# Tuning a nanobody against an ankyrin repeat protein

The starting design was a 116-residue nanobody set against a mostly helical face of an ankyrin repeat domain-containing protein from Parelaphostrongylus tenuis.

Target sequence: MTASDLKTQPLRKAAFFNDVQSIAQLIEAGRSLYEQDMHGNTAFLISTMLGHREATALLLAHNAPVKVKNCDGWNPLIEAVSYGDRQIMTEVLRKLKTQSRMGPS

Starting nanobody: QVQLQESGGGLVQAGGSLRLSCVASGRTEDIDLMVWFRQAPGKERKFVAAIQGGRTRYAESVKGRFTISRDNAKNTVHLQMNSLKPEDTAVYYCHSISSETGDDYWGKGTQVTVSS

In silico complex, binder last:
């Protein structure tokens, strides 16, 4: 991925396609995990809604915000729980507890 | 802070029905996600059904047979289980989660046994 691509390609697009290599490169290049589309979806919310377990795990490992809600008030918690992936569910719960100590949101 | 009490388990023949209940007590205002899990002997706990607001989700193995519902006035979640199969035999656990704090609570479980 070129330096120009790192500046222009949205993290959310890589999450949509389950493109784990691009996600890692974009995060290491400093792209924000808080970027939202016109519906308020972050990369993490998109990956959980689409069932992209590898992208979801990677975003969680980099402390993607798990408390965010899109413009319809949807959050990723029920989606993460419903995929039946015990590791993903456990990590989402752990991050919720940790991120709650960083202030109200 | 939150206590969960399951009830409604028991022994039933295949093809039968059971209705599980989970009553939440204590500080329940922050609970927005309620989940049923089950654990068969020698296996890990597995997701069964969840409800958050008006949204529901089901494990593929129970779709069309189980229905989750919530009575907010009684702080109670139900799992209506129809067309039961021996594979549904497990301890069923109620799990509550606050999306605000990440606090989560488990009930002690209720045994469901489906005989052939």
């Amino acid at each position: 991925m070129t330096a120009s691509d790192l500046k222009t390609q949205p993290l959310r697009k890589a999450a949509f396609f389950n493109d784990v290599q691009s996600i890692a490169q974009l995060i290491e290049a400093g792209r924000s995990l808080y970027e939202q589309d016109m519906h308020g979806n972050t990369a993490f919310l998109i990956s959980t809604m689409l069932g992209h377990r590898e992208a979801t795990a990677l975003l969680l490992a980099h402390n993607a915000p798990v408390k965010v809600k899109n413009c319809d008030g949807w959050n990723p918690l029920i989606e993460a729980v419903s995929y039946g992936d015990r590791q993903i569910m456990t990590e989402v719960l752990r991050k919720l507890k940790t991120q709650s100590r960083m202030g109200p949101s | 802070q939150v206590q969960l009490q399951e009830s409604g388990g028991g022994l039933v023949q295949a093809g039968g029905s059971l209705r599980l209940s989970c009553v939440a007590s204590g500080r329940t205002e922050d609970i927005d996600l309620m989940v049923w899990f089950r654990q068969a002997p020698g296996k890990e706990r597995k997701f069964v059904a969840a409800i958050q607001g008006g949204r529901t989700r089901y494990a593929e193995s129970v779709k069309g047979r189980f229905t989750i519902s919530r009575d907010n006035a009684k702080n109670t979640v139900h799992l209506q289980m129809n067309s039961l199969k021996p594979e549904d035999t497990a301890v069923y656990y109620c799990h509550s989660i606050s999306s605000e704090t990440g606090d989560d609570y488990w009930g002690k479980g209720t045994q469901v046994t489906v005989s052939s």

Numbering runs sequentially along each chain, not by an antibody scheme, and residues are the nanobody's unless marked as the target's.

L33 in CDR1, A50, Q52 and R57 in CDR2, and I97 in CDR3 gathered around target L77 and I78. V35, F37 and F47 extended the cover across target V81, S82 and M89. E44, R57, E100 and D104 formed salt bridges with target R86, E79, K67 and K97, respectively.

All structures and outcomes here were computed, by comparing predicted interfaces, and none was measured. Each round mutated the best design so far, the incumbent.

## Round 1: G102

G to D at position 102 replaced a CDR3 glycine that grazed target L93, L96, K97 and S100. Here was the deal: predicted binding was far worse. No reliable binding pose emerged, perhaps because this spot had little room for a charged side chain. The starting design stayed.

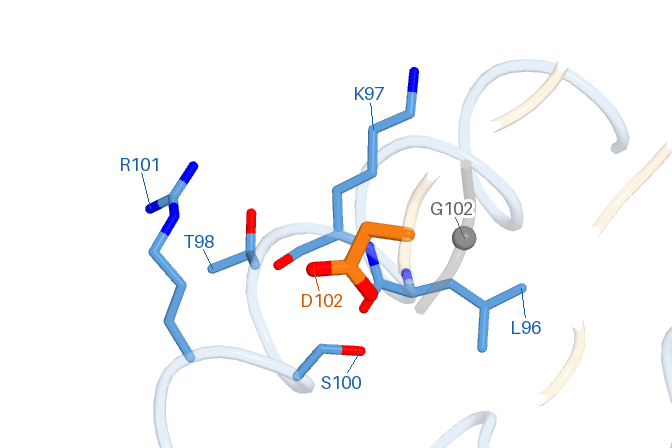
G to D at position 102, overlaid on the earlier pose, with the old side chain gray, the new one orange, and target residues including L96, K97 and S100 blue. Dashes in these pictures mark polar contacts in a single prediction; some don't hold up in repeat predictions, and the text doesn't count them.

## Round 2: R57, I97 and S99

This round combined R to G at position 57, I to L at 97 and S to R at 99. R57 had rested on target I78 and S82 and paired with target E79, I97 had met target L77 and L93, and S99 had made only light contact. Predicted affinity turned out far lower. The variant found no convincing placement, and no single mutation could be blamed.

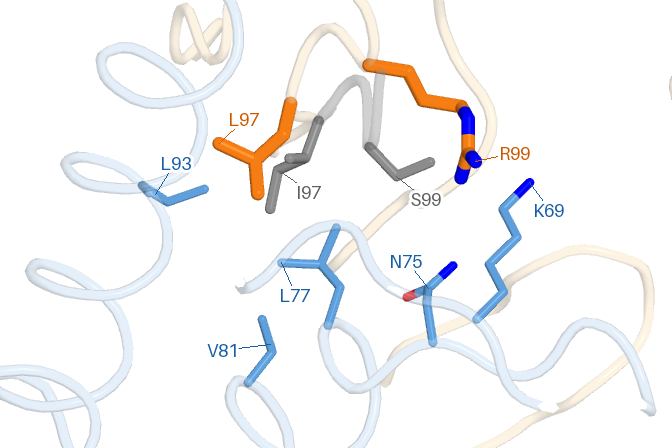
I to L at 97 and S to R at 99, overlaid on the earlier pose near target N75, L77 and L93.

## Round 3: L33

L to P at position 33 changed the leucine lying against target L77 and I78. With this variant, binding was expected to fall steeply relative to the incumbent. The pose became uncertain. Proline probably sacrificed hydrophobic contact, and may also have distorted CDR1.

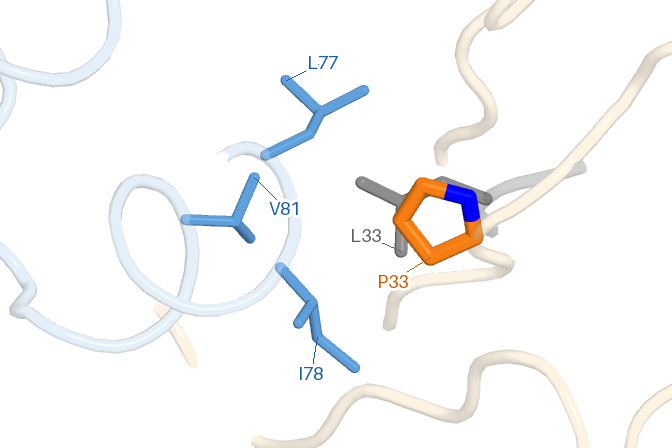
L to P at position 33, with target L77, I78 and V81.

## Round 4: I51, H95 and D103

The mutations were I to V at position 51, H to R at 95 and D to L at 103. The old residues had only brushed target I78, L93 and K97, respectively. Bottom line: improved predicted binding, and all three were carried forward.

The replacements still made only light contact, with R95 now also reaching target M89. Elsewhere, D32 gained a hydrogen bond to target N75, and L33 and F37 settled onto target V81. F37 lost its packing against target M89, I97 its packing against target L93, and D104 its salt bridge. The benefit may have come from reseating the interface, but no one mutation could claim it.

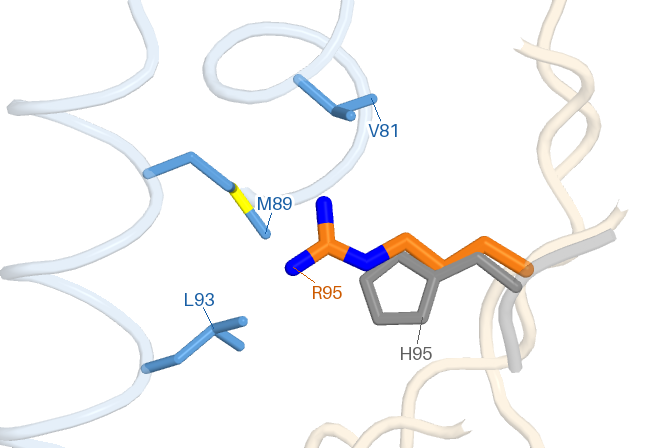
H to R at position 95, with target V81, M89 and L93.

## Round 5: I97

I to H at position 97 altered a CDR3 contact with target L77. Following this mutation, the target was predicted to be bound far worse than by the incumbent. No dependable pose remained, suggesting that a polar ring suited this hydrophobic patch poorly.

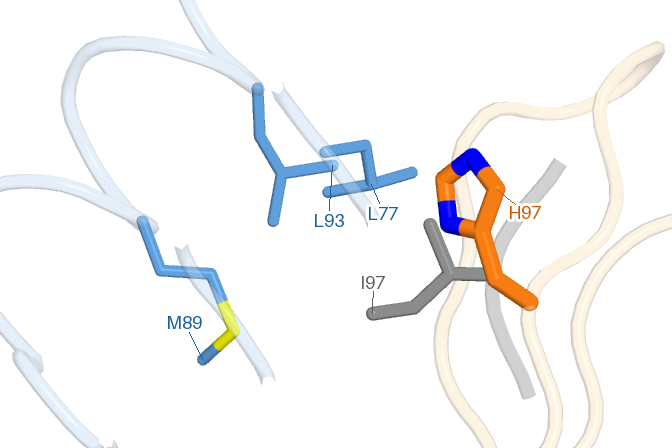
I to H at position 97, with target L77, M89 and L93.

## Round 6: T101

T to R at position 101 replaced a threonine that skimmed target L96, K97 and S100. On a quick pass, it seemed to hurt predicted binding. The arginine merely grazed target K97, while D32 and R55 lost hydrogen bonds to target N75 and R55 came off target I78. Positive charge beside a lysine may have unsettled the fit.

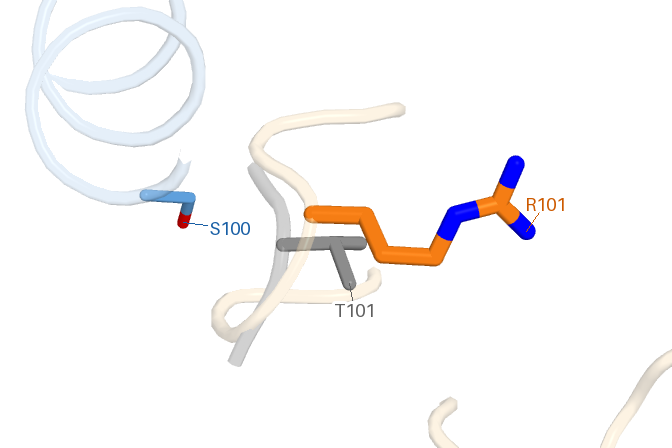
T to R at position 101, with target S100.

## Round 7: S99

S to T at position 99 added a methyl group to a CDR3 residue lightly touching target N75, L77 and L96. The deal with this variant was weaker modelled binding. T99 packed against target L77, but D32 and R55 lost their hydrogen bonds to target N75, and L33 its hold on target V81. Branching close to the backbone may have nudged those contacts apart.

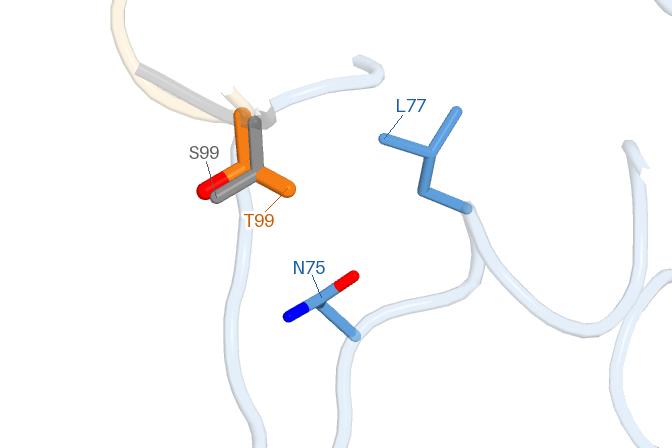
S to T at position 99, with target N75 and L77.

## Round 8: L33, I97 and T101

L to K at position 33 came with I to L at 97 and T to I at 101. L33 had covered target L77, I78 and V81, I97 had shared target L77, and T101 had been peripheral. Computed affinity came out far lower, with no trustworthy pose. Lysine's charge on the hydrophobic patch was a plausible cause, though it was not tested alone.

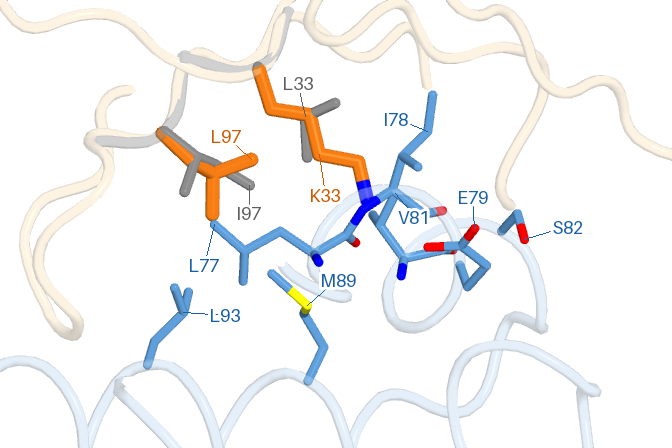
L to K at 33 and I to L at 97, overlaid on the earlier pose near target L77, I78 and V81.

## Round 9: S99

S to L at position 99 revisited the serine sitting loosely by target N75, L77 and L96. Once leucine was in place, binding was expected to increase, and this variant became the incumbent.

L99 packed against target N75, and I97 regained target L93. Q52 moved its hydrogen bond from target N75 to the backbone of target I78, while D32 lost its bond to target N75 and F37 its packing on target V81. Leucine reaches farther than threonine and branches farther out, which probably let it fill the space more comfortably.

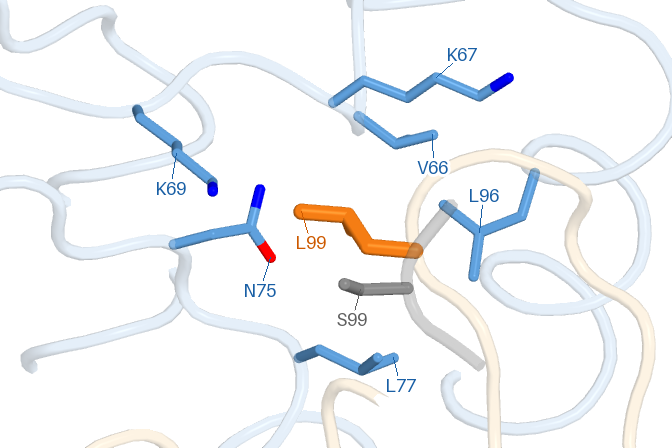
S to L at position 99, with target K67, N75, L77 and L96.

## Round 10: L99, E100 and G102

CDR3 took L to E at position 99, E to D at 100 and G to L at 102. L99 had leaned on target N75, E100 had held target K67 through a backbone hydrogen bond and target R101 through a salt bridge, and G102 had grazed target L96 and K97. The bottom line was much poorer predicted binding.

E99 paired with target K69 and L102 lay against target L96, K97 and S100, but D100 kept neither of E100's bonds. Those losses may have outweighed the gains.

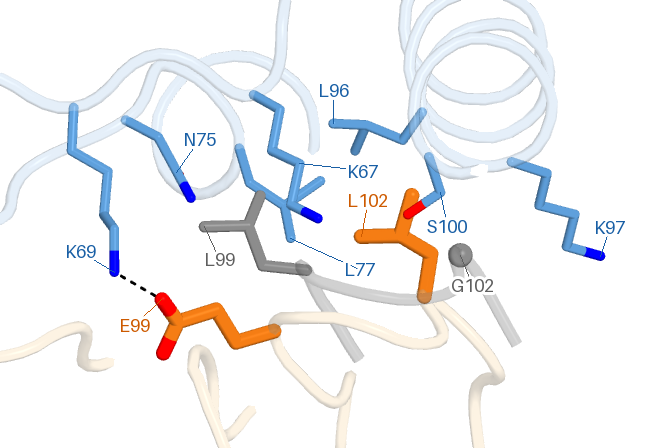
L to E at 99 and G to L at 102, with target K69, N75, L96 and K97.

## Round 11: L33

L to F at position 33 enlarged the side chain covering target L77, I78 and V81. Afterward, the target was expected to be held far more weakly than by the incumbent. The nanobody could not be placed confidently. Since phenylalanine is also hydrophobic, size and shape apparently mattered here too.

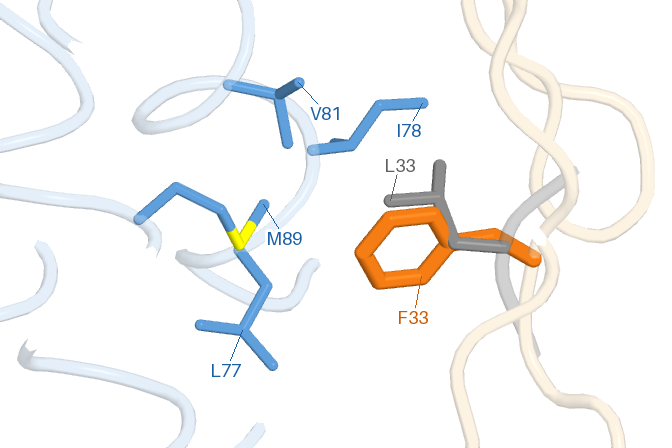
L to F at position 33, with target L77, I78, V81 and M89.

## Round 12: R55, L99 and G102

R to L at position 55 joined L to D at 99 and G to R at 102. R55 had lain against target W74, hydrogen-bonded to the backbone of target N75 and paired with target E79. L99 had met target N75, while G102 had made little contact. At a glance, predicted binding suffered badly. No clear pose emerged, and losing R55's polar bonds was one possible reason.

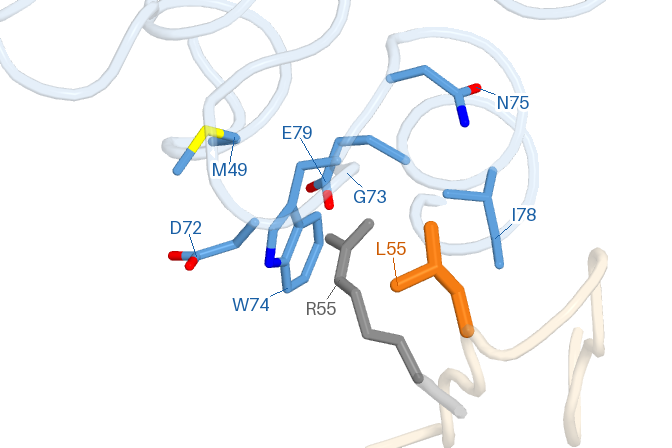
R to L at position 55, with target W74, N75 and E79.

## Round 13: L33, R57 and E100

L to G at position 33, R to S at 57 and E to D at 100 shortened residues engaging the hydrophobic patch, target E79 and target R101, respectively. Here the story was far worse predicted binding, without a credible pose. Trimming three contact points together probably removed too much support.

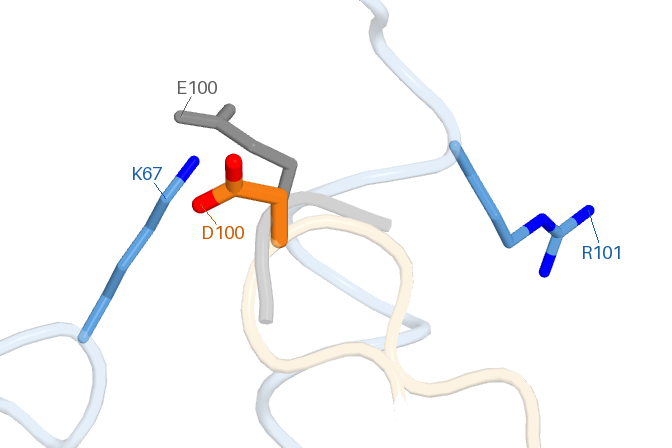
E to D at position 100, with target K67 and R101.

## Round 14: T56, R57 and R95

This round made T to S at position 56, R to H at 57 and R to F at 95. T56 had brushed target I78, R57 had bridged to target E79, and R95 had skimmed target M89 and L93. Modelled affinity ended up far lower.

S56 stayed marginal, F95 packed against target M89, and H57 touched target I78, E79 and S82 without the salt bridge. Extra packing seemingly could not replace that charge pair, although its loss was not isolated.

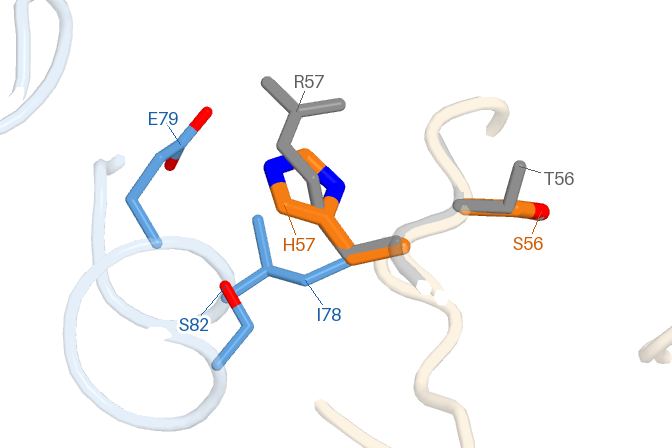
R to H at 57 and T to S at 56, with target I78, E79 and S82.

## Round 15: L33, T56 and R57

L to M at position 33, T to M at 56 and R to K at 57 changed three residues around target I78. With these in place, binding was expected to decrease relative to the incumbent. M33 kept leucine's partners and M56 remained peripheral, while K57 lay against target E79 without a salt bridge. Positive charge alone may not have substituted for arginine's reach and geometry.

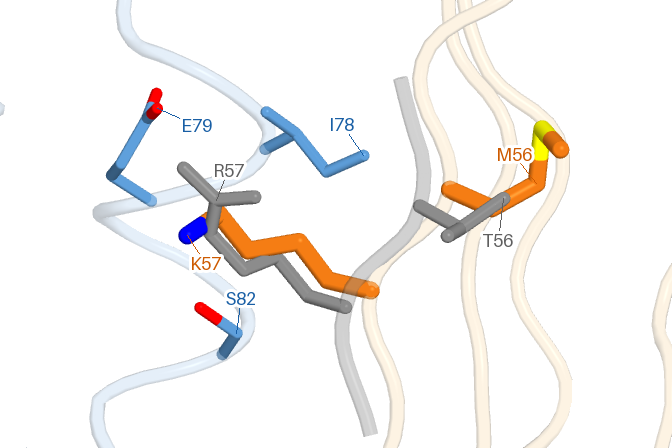
R to K at 57 and T to M at 56, with target I78, E79 and S82.

## Round 16: L33, R55 and E100

L to F at position 33 returned alongside R to K at 55 and E to L at 100. The old residues had engaged the hydrophobic patch, target W74, N75 and E79, and target K67 and R101, respectively. Following these mutations, the target was predicted to be bound far less well. The pose was unresolved, which F33 alone had already been enough to cause.

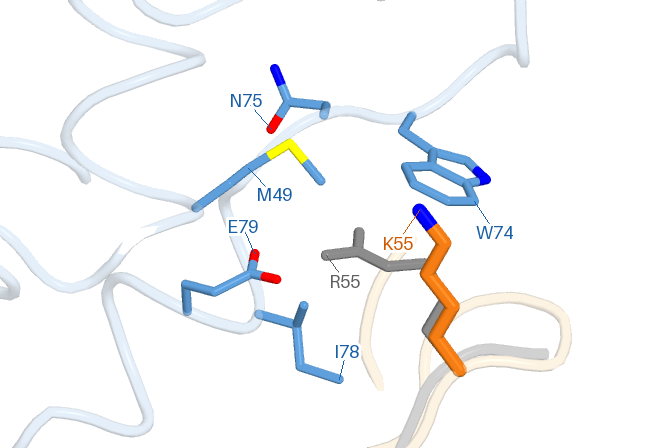
R to K at position 55, overlaid on the earlier pose near target W74, N75 and E79.

## Round 17: L33, L99 and G102

L to V at position 33, L to M at 99 and G to S at 102 changed residues by the hydrophobic patch, target N75 and target L96, respectively. The quick read was a heavy blow to predicted binding.

M99 spread across target K67, N75, P76, L77 and L96, and S102 hydrogen-bonded to target S100 and the backbone of target L96. V33, however, kept only target L77. Losing its grip on target I78 and V81 may have cost more than CDR3 gained.

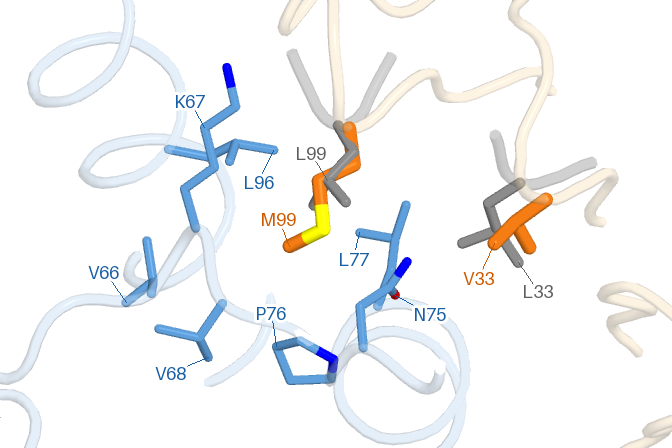
L to M at 99 and L to V at 33, with target K67, N75, L77 and L96.

## Round 18: R55, L99 and D104

R to Y at position 55 accompanied L to T at 99 and D to G at 104. R55 had held target W74, N75 and E79, L99 had shared target N75, and D104 had grazed target L93 and K97. The deal this time was much weaker computed binding, with no settled pose. Tyrosine's inability to form a salt bridge and threonine's shorter reach may both have contributed.

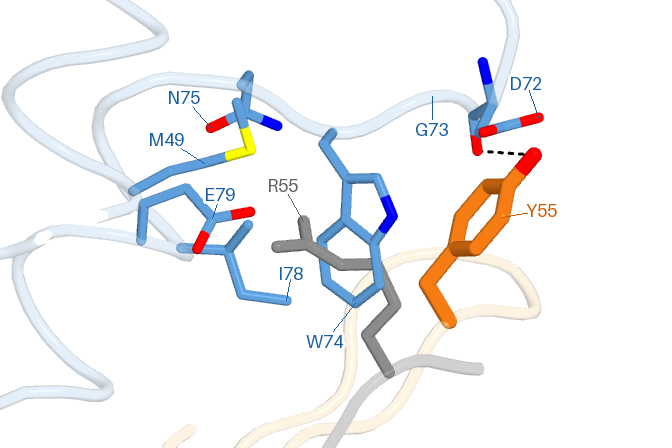
R to Y at position 55, with target W74, N75 and E79.

## Round 19: R57, E100 and G102

R to H at position 57, E to Q at 100 and G to Y at 102 replaced the partners of target E79 and R101 and the glycine beside target L96. Predicted affinity turned out far lower. Without a reliable pose, the contacts could not distinguish lost charge pairs from added bulk as the cause.

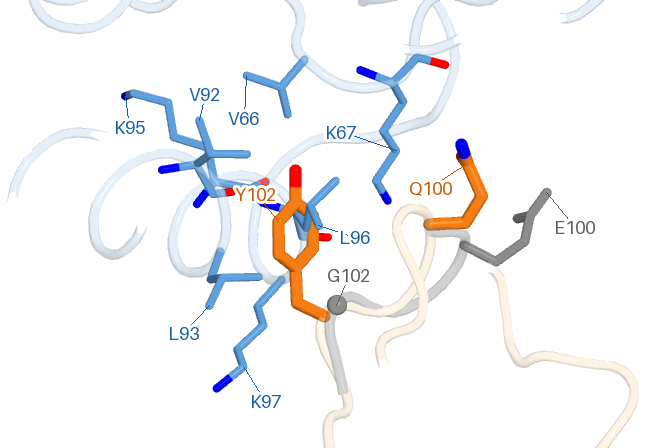
G to Y at 102 and E to Q at 100, overlaid on the earlier pose near target K67, L96 and K97.

## The best design and what the predictions favored

The round 9 design was best overall, carrying I to V at position 51, H to R at 95, S to L at 99 and D to L at 103. Its predicted binding was far better than the start's, with moderate confidence in the interface.

Final nanobody: QVQLQESGGGLVQAGGSLRLSCVASGRTEDIDLMVWFRQAPGKERKFVAAVQGGRTRYAESVKGRFTISRDNAKNTVHLQMNSLKPEDTAVYYCRSISLETGLDYWGKGTQVTVSS

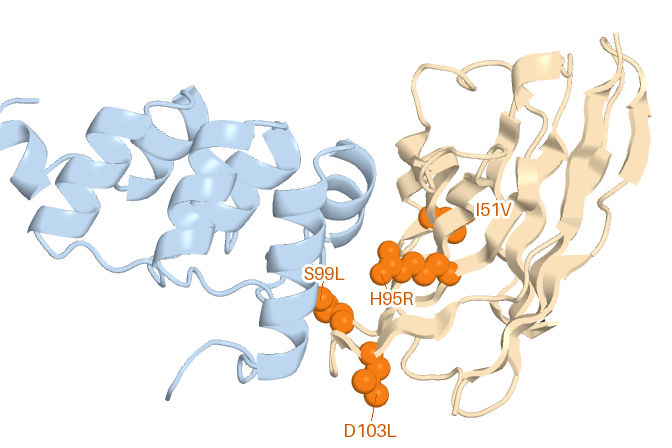
The final complex, with the target pale blue, the nanobody pale orange and side chains differing from the start as orange spheres.

The predictions favored a closely fitted aliphatic center: leucine at 33 over target L77, I78 and V81, and isoleucine at 97 against target L77 and L93. F47, A50 and Q52 supported that patch and E44 paired with target R86, though none was varied. Leucine at 99, against target N75, was the only mutation shown to help predicted binding on its own.

Around that center, they favored long charged side chains: arginines at 55 and 57 for target E79, and glutamate at 100 for target R101. Those preferences were less certain, since these positions changed only in combinations. No variant replacing glycine at 102 kept pace.

The clearest things to avoid were proline or phenylalanine at 33, histidine at 97, threonine at 99, arginine at 101 and aspartate at 102. More broadly, the predictions discouraged adding CDR3 contacts at the expense of L33's packing or the salt bridges to target E79 and R101.